# Nanobody mutants against P21908

The target is the protein with UniProt accession P21908: MEIVAIDIGGTHARFSIAEVSNGRVLSLGEETTFKTAEHASLQLAWERFGEKLGRPLPRAAAIAWAGPVHGEVLKLTNNPWVLRPATLNEKLDIDTHVLINDFGAVAHAVAHMDSSYLDHICGPDEALPSDGVITILGPGTGLGVAHLLRTEGRYFVIETEGGHIDFAPLDRLEDKILARLRERFRRVSIERIISGPGLGNIYEALAAIEGVPFSLLDDIKLWQMALEGKDNLAEAALDRFCLSLGAIAGDLALAQGATSVVIGGGVGLRIASHLPESGFRQRFVSKGRFERVMSKIPVKLITYPQPGLLGAAAAYANKYSEVE

The starting nanobody, numbered sequentially along its chain: EVQLVESGGRLVRTGGSLRLSCAASGRRMGGHAMGWFRQAPGKEREVVAAISWGGIYTWHADFVKGRFTISRDNAKNTVYLQMNSLKPEDTAVYYCAAGTDYETLSEYDYWGQGTQVTVSS

Folding the sequences together gives this model.
Amino acid sequence: MEIVAIDIGGTHARFSIAEVSNGRVLSLGEETTFKTAEHASLQLAWERFGEKLGRPLPRAAAIAWAGPVHGEVLKLTNNPWVLRPATLNEKLDIDTHVLINDFGAVAHAVAHMDSSYLDHICGPDEALPSDGVITILGPGTGLGVAHLLRTEGRYFVIETEGGHIDFAPLDRLEDKILARLRERFRRVSIERIISGPGLGNIYEALAAIEGVPFSLLDDIKLWQMALEGKDNLAEAALDRFCLSLGAIAGDLALAQGATSVVIGGGVGLRIASHLPESGFRQRFVSKGRFERVMSKIPVKLITYPQPGLLGAAAAYANKYSEVE
Amino acid sequence: EVQLVESGGRLVRTGGSLRLSCAASGRRMGGHAMGWFRQAPGKEREVVAAISWGGIYTWHADFVKGRFTISRDNAKNTVYLQMNSLKPEDTAVYYCAAGTDYETLSEYDYWGQGTQVTVSS
């Protein structure tokens, strides 16, 4: 059956026709991108998409939404659209919909993703196991954490707020980093470290520990300096970022009983070439007597461009098309 | 695994100069403190210089202050020791080390094999 897959962010929304059957996404059509500031509502963008295709739209929608999806009224920063889930079917003239958050969409996309879009980071260089738990984490503006259970030809996605668990220091420098960050944040979640802004938090802490004043940099410039190797302190902060990412990925894999780990998010792509050269693997496997177990867990990176449309369609297929 | 490999040790005359390099391999070490140590025959190993992860803070032992300079290039994963005005008493095996804090010897977890520096009169 055909559905309308929609990926709604702050400044852009992407639309495509997807074909779903038997719990699977069979195809995604060409995407149409709208600037959300140029359309007063989702309904208007929906109508414009139908006009562009020159045909009636399917009576089913799958929506990935870049924010919380619980509540009567949904809003995003930098997006004028207001969604009311209870009236969504009436407003779009549809029979059924799914509405999931953007990181939940990433998890659904992983379940359907061709292996060519999953680059190897560490562990066994093999395809993801067909059964078991996949730990999924994605640093971006924050830290998304989800897990995906695959069993008996089916899968289930659990969205979490795992990015808000505590930062646990693993050496004396990290003790000092934590002490510095507590002065700013009181309680230091791992997201304060493992996110786009997190590099800046580490950089500032390292500078403060050395007793040297520094100019605040915006996140874009700092990431550029670190990745290009143009500043020793920025590169040191990136190294600590990768160490902490390995540590938390390993902890989540243990806690969730994972047989594989997948890293996504915009920051994940940004650091792809650095991760194999970093201490990520050492921190991932260093779980005491469980080191051998951890060394057998493959870790992959998502390279699929903007998995939100695929993930939305997959979520719809998982909920509805198995019944048919 | 992390490996630290020193190079540049050789025979030089009193008053000469020499630059030691320490290349790290196996993974990047930019988030670590680094140090140079030396051990002369019949003596205990002693710290020569240390440098913070960003390279901003440096420390030099009094017996080398003004003559030796530690530096690092995190992009190249390398630490350097520039040795000037060398004296016969600088003759030793020089070791590179990496750790999580430059103030405490027990915090240096990774060590190189050493490079011999010999200063002739």
């Amino acid at each position: 059956m055909e559905i309308v897959a929609i990926d709604i962010g702050g400044t852009h929304a992407r639309f495509s026709i997807a074909e779903v059957s038997n719990g699977r996404v069979l195809s995604l059509g060409e995407e149409t991108t709208f600037k959300t500031a140029e359309h007063a509502s989702l309904q208007l963008a929906w109508e414009r998409f139908g006009e562009k295709l020159g045909r009636p739209l399917p009576r089913a929608a799958a929506i990935a939404w870049a924010g919380p999806v619980h509540g009567e009224v949904l809003k995003l920063t930098n997006n004028p659209w207001v969604l009311r889930p209870a009236t969504l079917n009436e407003k779009l003239d549809i029979d059924t919909h799914v509405l999931i958050n953007d990181f939940g969409a990433v998890a659904h996309a992983v379940a359907h993703m061709d292996s060519s879009y999953l680059d190897h980071i560490c562990g066994p260089d093999e395809a993801l196991p067909s059964d078991g738990v996949i730990t999924i984490l994605g640093p971006g503006t924050g830290l998304g954490v989800a897990h995906l259970l695959r069993t008996e030809g089916r899968y289930f996605v659990i969205e979490t707020e795992g990015g808000h668990i505590d930062f646990a220091p693993l050496d004396r420098l990290e003790d000092k980093i934590l002490a510095r960050l507590r002065e700013r944040f009181r309680r230091v979640s791992i997201e304060r470290i493992i996110s786009g802004p997190g590099l800046g938090n580490i950089y500032e802490a390292l500078a403060a520990i050395e007793g040297v004043p520094f100019s605040l940099l915006d996140d874009i410039k700092l990431w550029q300096m670190a990745l290009e190797g143009k500043d020793n302190l920025a590169e040191a902060a990136l190294d600590r970022f990768c160490l902490s990412l390995g540590a938390i990925a390993g902890d989540l894999a243990l806690a969730q009983g994972a047989t594989s780990v997948v890293i996504g998010g915009g920051v994940g792509l940004r650091i792809a070439s650095h991760l194999p050269e970093s201490g990520f693997r050492q921190r991932f496997v260093s779980k005491g007597r469980f080191e051998r177990v951890m060394s057998k867990i493959p870790v992959k990176l998502i390279t699929y461009p903007q998995p939100g449309l695929l993930g939305a369609a997959a979520a719809y297929a998982n909920k509805y098309s198995e019944v048919e | 695994e992390v490996q630290l490999v020193e190079s540049g040790g050789r025979l030089v005359r009193t008053g000469g100069s020499l630059r030691l390099s320490c290349a790290a391999s196996g993974r990047r070490m930019g988030g670590h403190a680094m140090g140079w140590f030396r051990q002369a025959p019949g003596k205990e190993r002693e710290v020569v210089a240390a440098i913070s992860w960003g390279g901003i803070y440096t420390w030099h032992a009094d017996f080398v202050k003004g003559r030796f300079t530690i530096s690092r290039d995190n992009a190249k994963n390398t630490v350097y020791l520039q040795m000037n005005s060398l004296k016969p008493e600088d003759t030793a095996v020089y070791y590179c080390a990496a750790g999580t804090d430059y103030e405490t010897l027990s915090e240096y977890d990774y060590w190189g094999q050493g490079t011999q520096v010999t200063v002739s009169s």

Every structure and change in binding described here is a computed prediction, not a measurement.

## Ile56Arg

Q: Ile56, in the binder's CDR2 loop, rests against target Val212. Could Ile56Arg cost the binder some of its predicted grip?

A: Yes, the modelled grip loosens greatly, and no reliable binding pose emerges. A long, charged side chain may fit poorly beside nonpolar valine. The starting design remains the baseline.

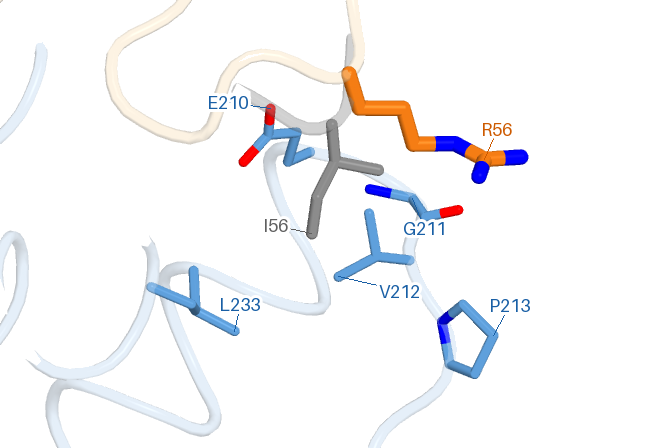
Ile56Arg near target Glu210, Val212 and Leu233, with the old side chain gray, the new one orange and target residues blue. In every panel, a dashed line is a polar contact in that particular model; the text counts only contacts that most of the models share.

## Ile56Asn

Q: Ile56Asn replaces the same contact with target Val212. Is this mutant predicted to bind more strongly than the baseline, or more weakly?

A: Far more weakly, with no dependable predicted pose. Asparagine may give up the nonpolar contact while still taking up room. The baseline stands.

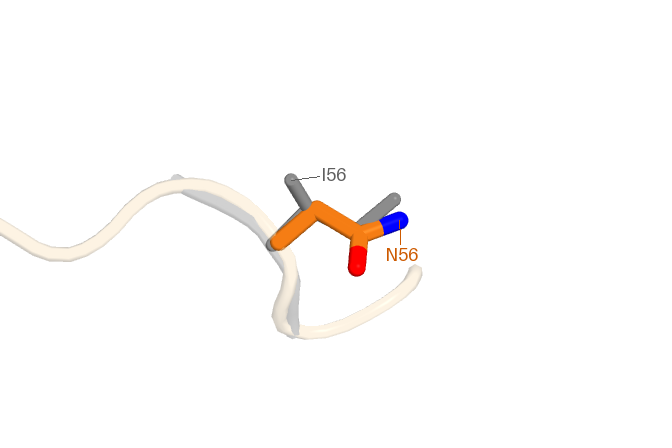
Ile56Asn, with the old binder laid onto the new pose.

## Ile56Gly

Q: Ile56Gly removes the side chain that meets target Val212. If this were the only difference from the baseline, would predicted binding remain the same?

A: No, predicted binding would increase greatly. The Gly56 backbone hydrogen-bonds to target Glu210, while binder Trp53 and Tyr102 gain hydrogen bonds to the target backbone at Leu206 and Ile209, respectively. Small, flexible glycine probably lets the loop settle closer to this helix. This mutant becomes the baseline.

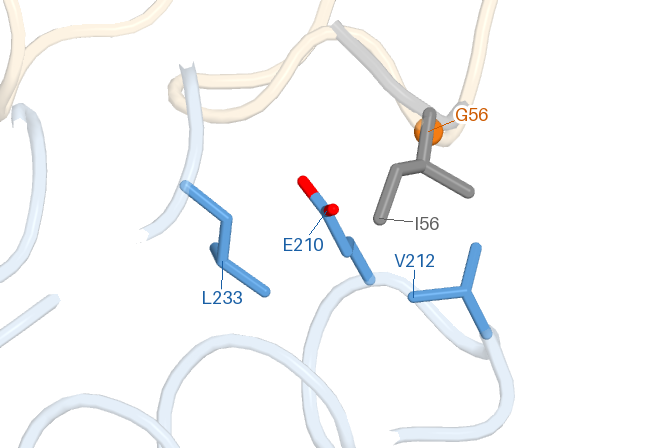
Ile56Gly with target Glu210, Val212 and Leu233.

## Gly30Tyr and His32Met

Q: In CDR1, Gly30 grazes target Ala236 and Asp239, and His32 brushes target Asp239, Arg240 and Leu243. Do Gly30Tyr and His32Met give better predicted affinity than the baseline has?

A: No, computed affinity is far poorer, and the binder's placement is uncertain. A ring at position 30 may crowd the target helix, though either mutation could be responsible. Neither is kept.

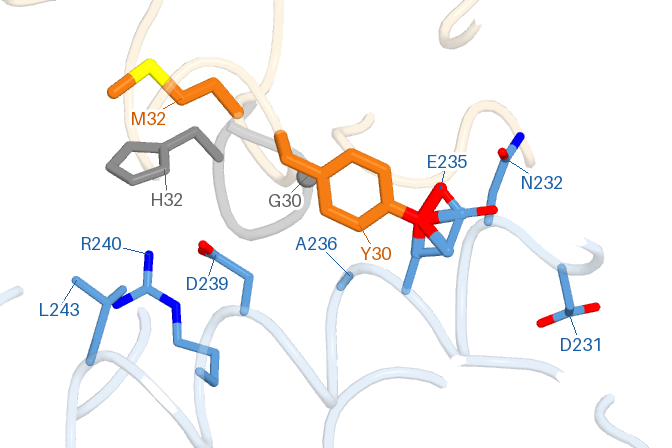
Gly30Tyr and His32Met with target Ala236, Asp239, Arg240 and Leu243.

## Gly30Ala and His32Tyr

Q: Gly30Ala and His32Tyr alter the same light contacts with that helix. Could they cost the binder some of its predicted grip?

A: No, the modelled grip tightens. Ala30 sits against target Glu235, and Tyr32 against target Leu243. A methyl group and an aromatic ring plausibly fill loosely occupied space, although their contributions cannot be separated. Both join the baseline.

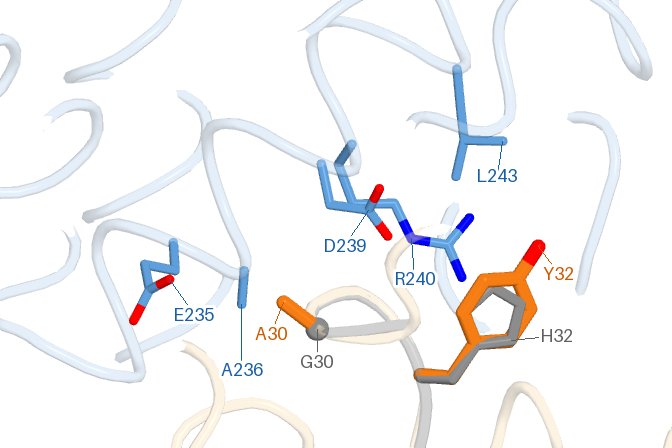
Gly30Ala and His32Tyr with target Glu235, Asp239 and Leu243.

## Thr100Ala and Glu103His

Q: In CDR3, Thr100 lies against target Asp171, and Glu103 forms a salt bridge with target Lys176. Do Thr100Ala and Glu103His make a stronger predicted binder than the baseline, or a weaker one?

A: Neither; it is expected to bind about equivalently. Ala100 still meets Asp171, but His103 only skims Lys176. Binder Glu1 gains a salt bridge with target Arg281, while binder Arg28 and Ala75 lose their packing against target Glu277 and Gly229. These changes may cancel out. The baseline stays.

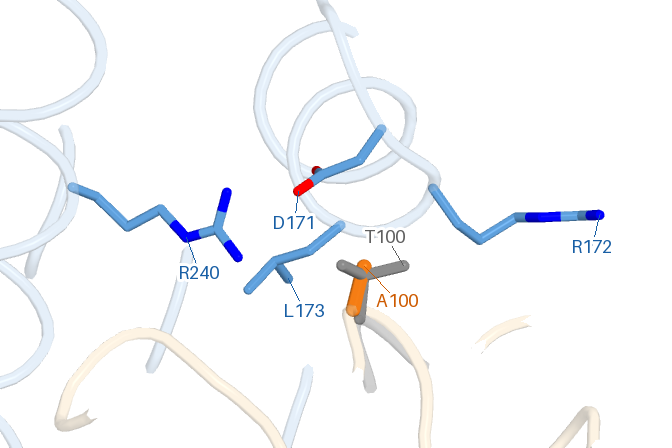
Thr100Ala with target Asp171, Arg172, Leu173 and Arg240.

## Ala30Val and Thr100Asn

Q: Binder Ala30 contacts target Glu235, and binder Thr100 contacts target Asp171. If Ala30Val and Thr100Asn were the only differences from the baseline, would predicted binding remain the same?

A: No, it would fall sharply, with no trustworthy predicted pose. Branched valine may be too wide, or asparagine may suit its site poorly. Both are dropped.

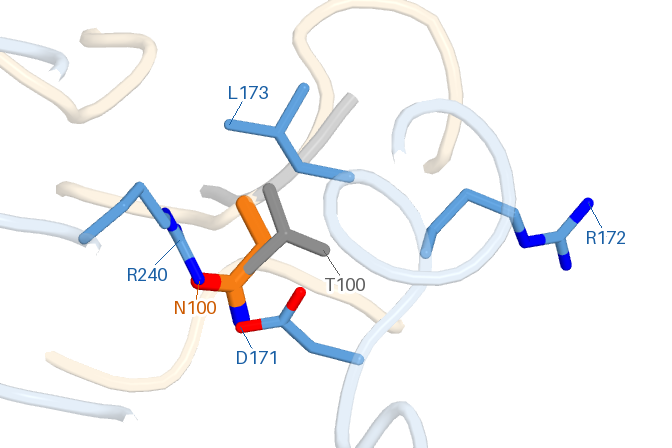
Thr100Asn with target Asp171, Arg172, Leu173 and Arg240.

## Tyr32His and Gly54Asn

Q: Binder Tyr32 leans on target Leu243, and the backbone of CDR2's Gly54 hydrogen-bonds to target Glu210. Do Tyr32His and Gly54Asn improve on the baseline's predicted affinity?

A: No, modelled affinity is much poorer, and the pose is unresolved. Earlier baselines dock with His32, so suspicion falls on Asn54 distorting the loop beside Glu210, although no mutant isolates it. The baseline holds.

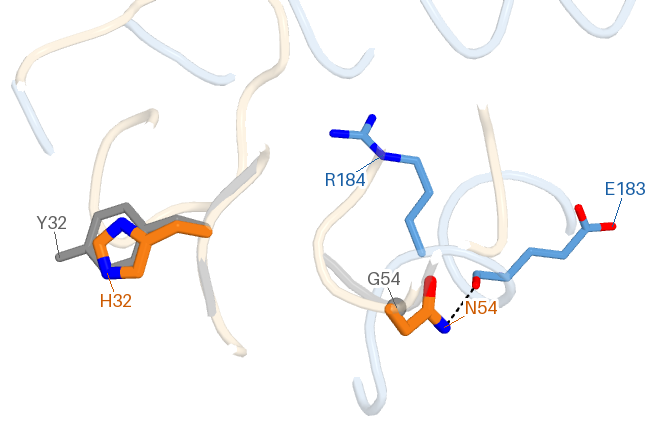
Gly54Asn and Tyr32His with target Glu183 and Arg184, the old binder laid onto the new pose.

## Ala30Lys and Gly56Arg

Q: Binder Ala30 touches target Glu235, and the binder's Gly56 backbone bonds to target Glu210. Could Ala30Lys and Gly56Arg weaken the predicted grip?

A: Yes, the computed grip loosens greatly. Lys30 forms a salt bridge with Glu235 and a hydrogen bond with target Asn232, and Arg56 keeps the backbone bond to Glu210. But the pose shifts: despite new contacts nearby, binder Arg28 and Gly31 lose backbone hydrogen bonds to target Glu277 and Arg240. One or both long side chains probably push the loops out of place, outweighing the attractive charge pair. Neither is kept.

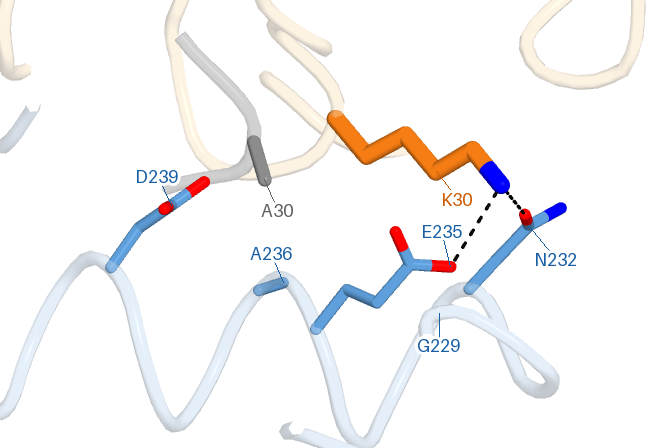
Ala30Lys with target Asn232, Glu235 and Asp239.

## Thr100Ser and Asp101Trp

Q: In CDR3, Thr100 meets target Asp171, while Asp101 touches target Arg172 and forms a salt bridge with target Lys176. With Thr100Ser and Asp101Trp, is the binder predicted to be stronger than the baseline, or weaker?

A: Slightly stronger, as modelled. Ser100 keeps the Asp171 contact and adds hydrogen bonds to the target backbone at Arg172 and Leu173. Trp101 spreads across target Arg172, Leu173, Lys176 and Ile209, and binder Glu103 gains a salt bridge with Arg172. The new bonds and the ring's nonpolar packing may just outweigh the lost charge pair. Both mutations enter the baseline.

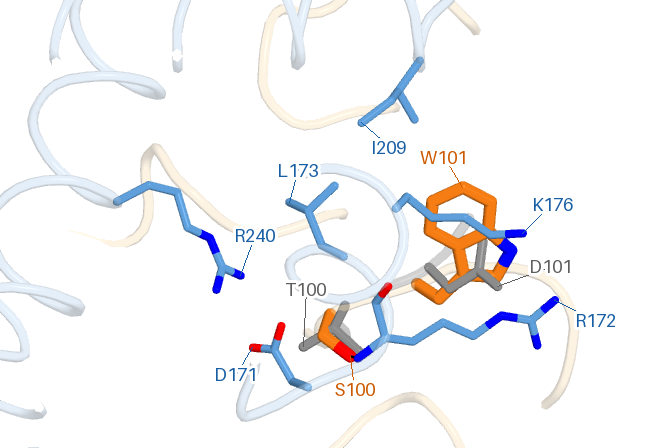
Thr100Ser and Asp101Trp with target Asp171, Arg172, Leu173, Lys176 and Ile209.

## Arg28Gln

Q: CDR1's Arg28 lies against target His274 and Glu277, holding the latter through a salt bridge and a backbone hydrogen bond. If Arg28Gln were the only change, would predicted binding match the baseline's?

A: No, predicted binding would drop steeply, leaving no convincing pose. Shorter, neutral glutamine cannot form the salt bridge, which probably anchors this loop. Arg28 stays.

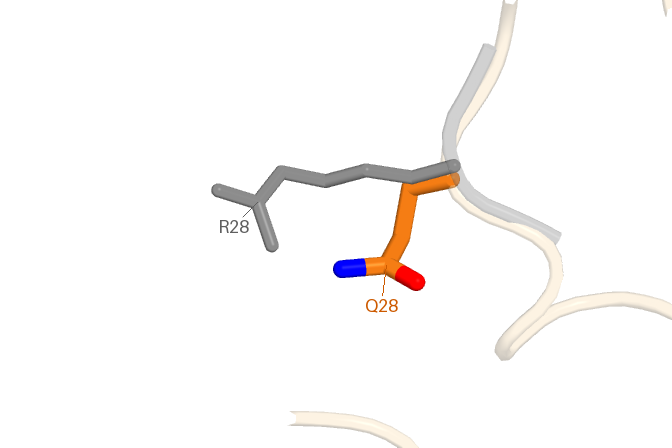
Arg28Gln, with the old binder laid onto the new pose.

## Glu103Ala

Q: CDR3's Glu103 now pairs with target Arg172. Does Glu103Ala give better predicted affinity than the baseline has?

A: No, computed affinity is about equal. Ala103 makes no lasting target contact, binder Trp101 loses its packing against target Leu173, and binder Arg27 loses its hydrogen bond to target Gln282. Binder Glu107 comes to rest against Arg172, perhaps compensating. The baseline is unchanged.

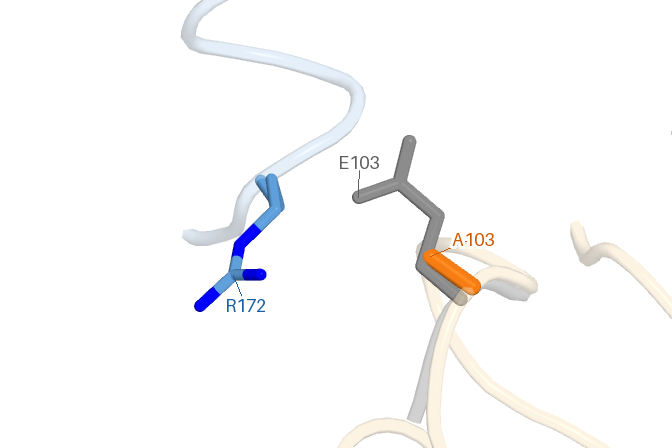
Glu103Ala with target Arg172.

## Arg27Gln

Q: CDR1's Arg27 sits against target Ser278 and Gly279 and hydrogen-bonds to target Gln282. Could Arg27Gln cost the binder some of its predicted grip?

A: No, the modelled grip stays about as before. Gln27 keeps the packing but loses the hydrogen bond, while binder Arg28 gains one to target His274. Positive charge therefore seems dispensable at position 27. The baseline keeps Arg27.

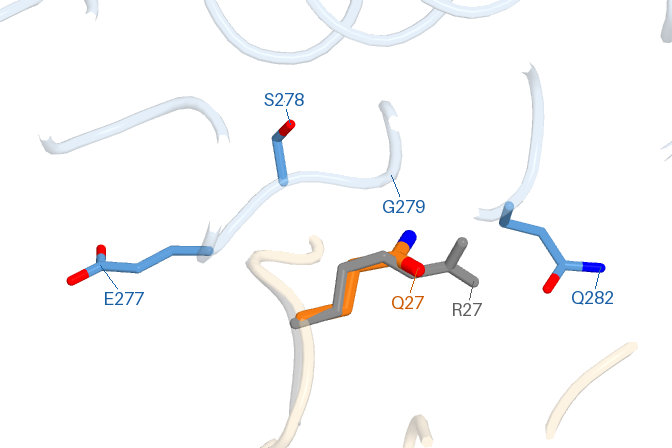
Arg27Gln with target Glu277, Ser278, Gly279 and Gln282.

## Ala30Tyr and Ser100His

Q: Binder Ala30 touches target Glu235, while binder Ser100 meets target Asp171 and bonds to the target backbone at Arg172 and Leu173. Do Ala30Tyr and Ser100His make a stronger predicted binder than the baseline, or a weaker one?

A: A far weaker one is predicted, without a credible pose. Either ring could overcrowd a site that accommodates a small residue. Neither is kept.

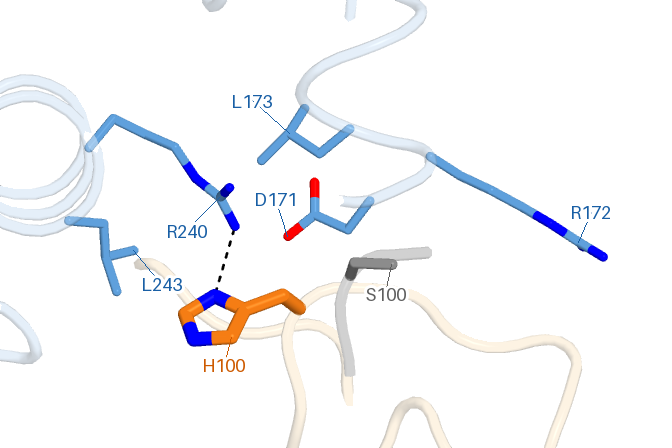
Ser100His with target Asp171, Arg172, Leu173, Arg240 and Leu243.

## What the target wants from a binder

The best design carries Gly30Ala, His32Tyr, Ile56Gly, Thr100Ser and Asp101Trp, and is predicted to bind far better than the start, with a confidently modelled interface: EVQLVESGGRLVRTGGSLRLSCAASGRRMAGYAMGWFRQAPGKEREVVAAISWGGGYTWHADFVKGRFTISRDNAKNTVYLQMNSLKPEDTAVYYCAAGSWYETLSEYDYWGQGTQVTVSS

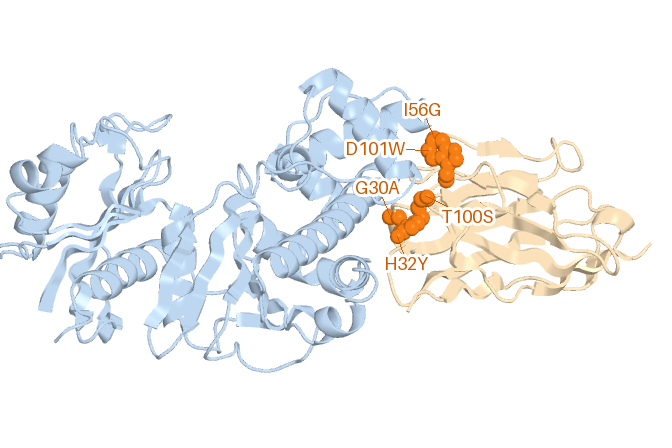
The final complex, with the target pale blue, the binder pale orange and side chains that differ from the start as orange spheres.

In CDR2, the predictions favor glycine at 56, and probably at 54, whose backbones join Ser52 and Trp53 in bonding to target Glu210. Binder Trp53 covers a nonpolar target patch including Leu173, Leu206 and Ile209, while framework Arg72 and Asn74 hold target Asn232, though no mutant tests these residues.

In CDR1, they favor arginine at 28 opposite target Glu277, and small alanine at 30 together with aromatic tyrosine at 32. In CDR3, they slightly favor small, polar serine at 100 paired with broad tryptophan at 101. The charges at binder positions 27 and 103 appear optional.

The predictions disfavor replacing Arg28 with neutral glutamine or adding a side chain back at 56. They also point away from residues larger than alanine at 30 or threonine at 100, although that evidence comes only from paired mutations.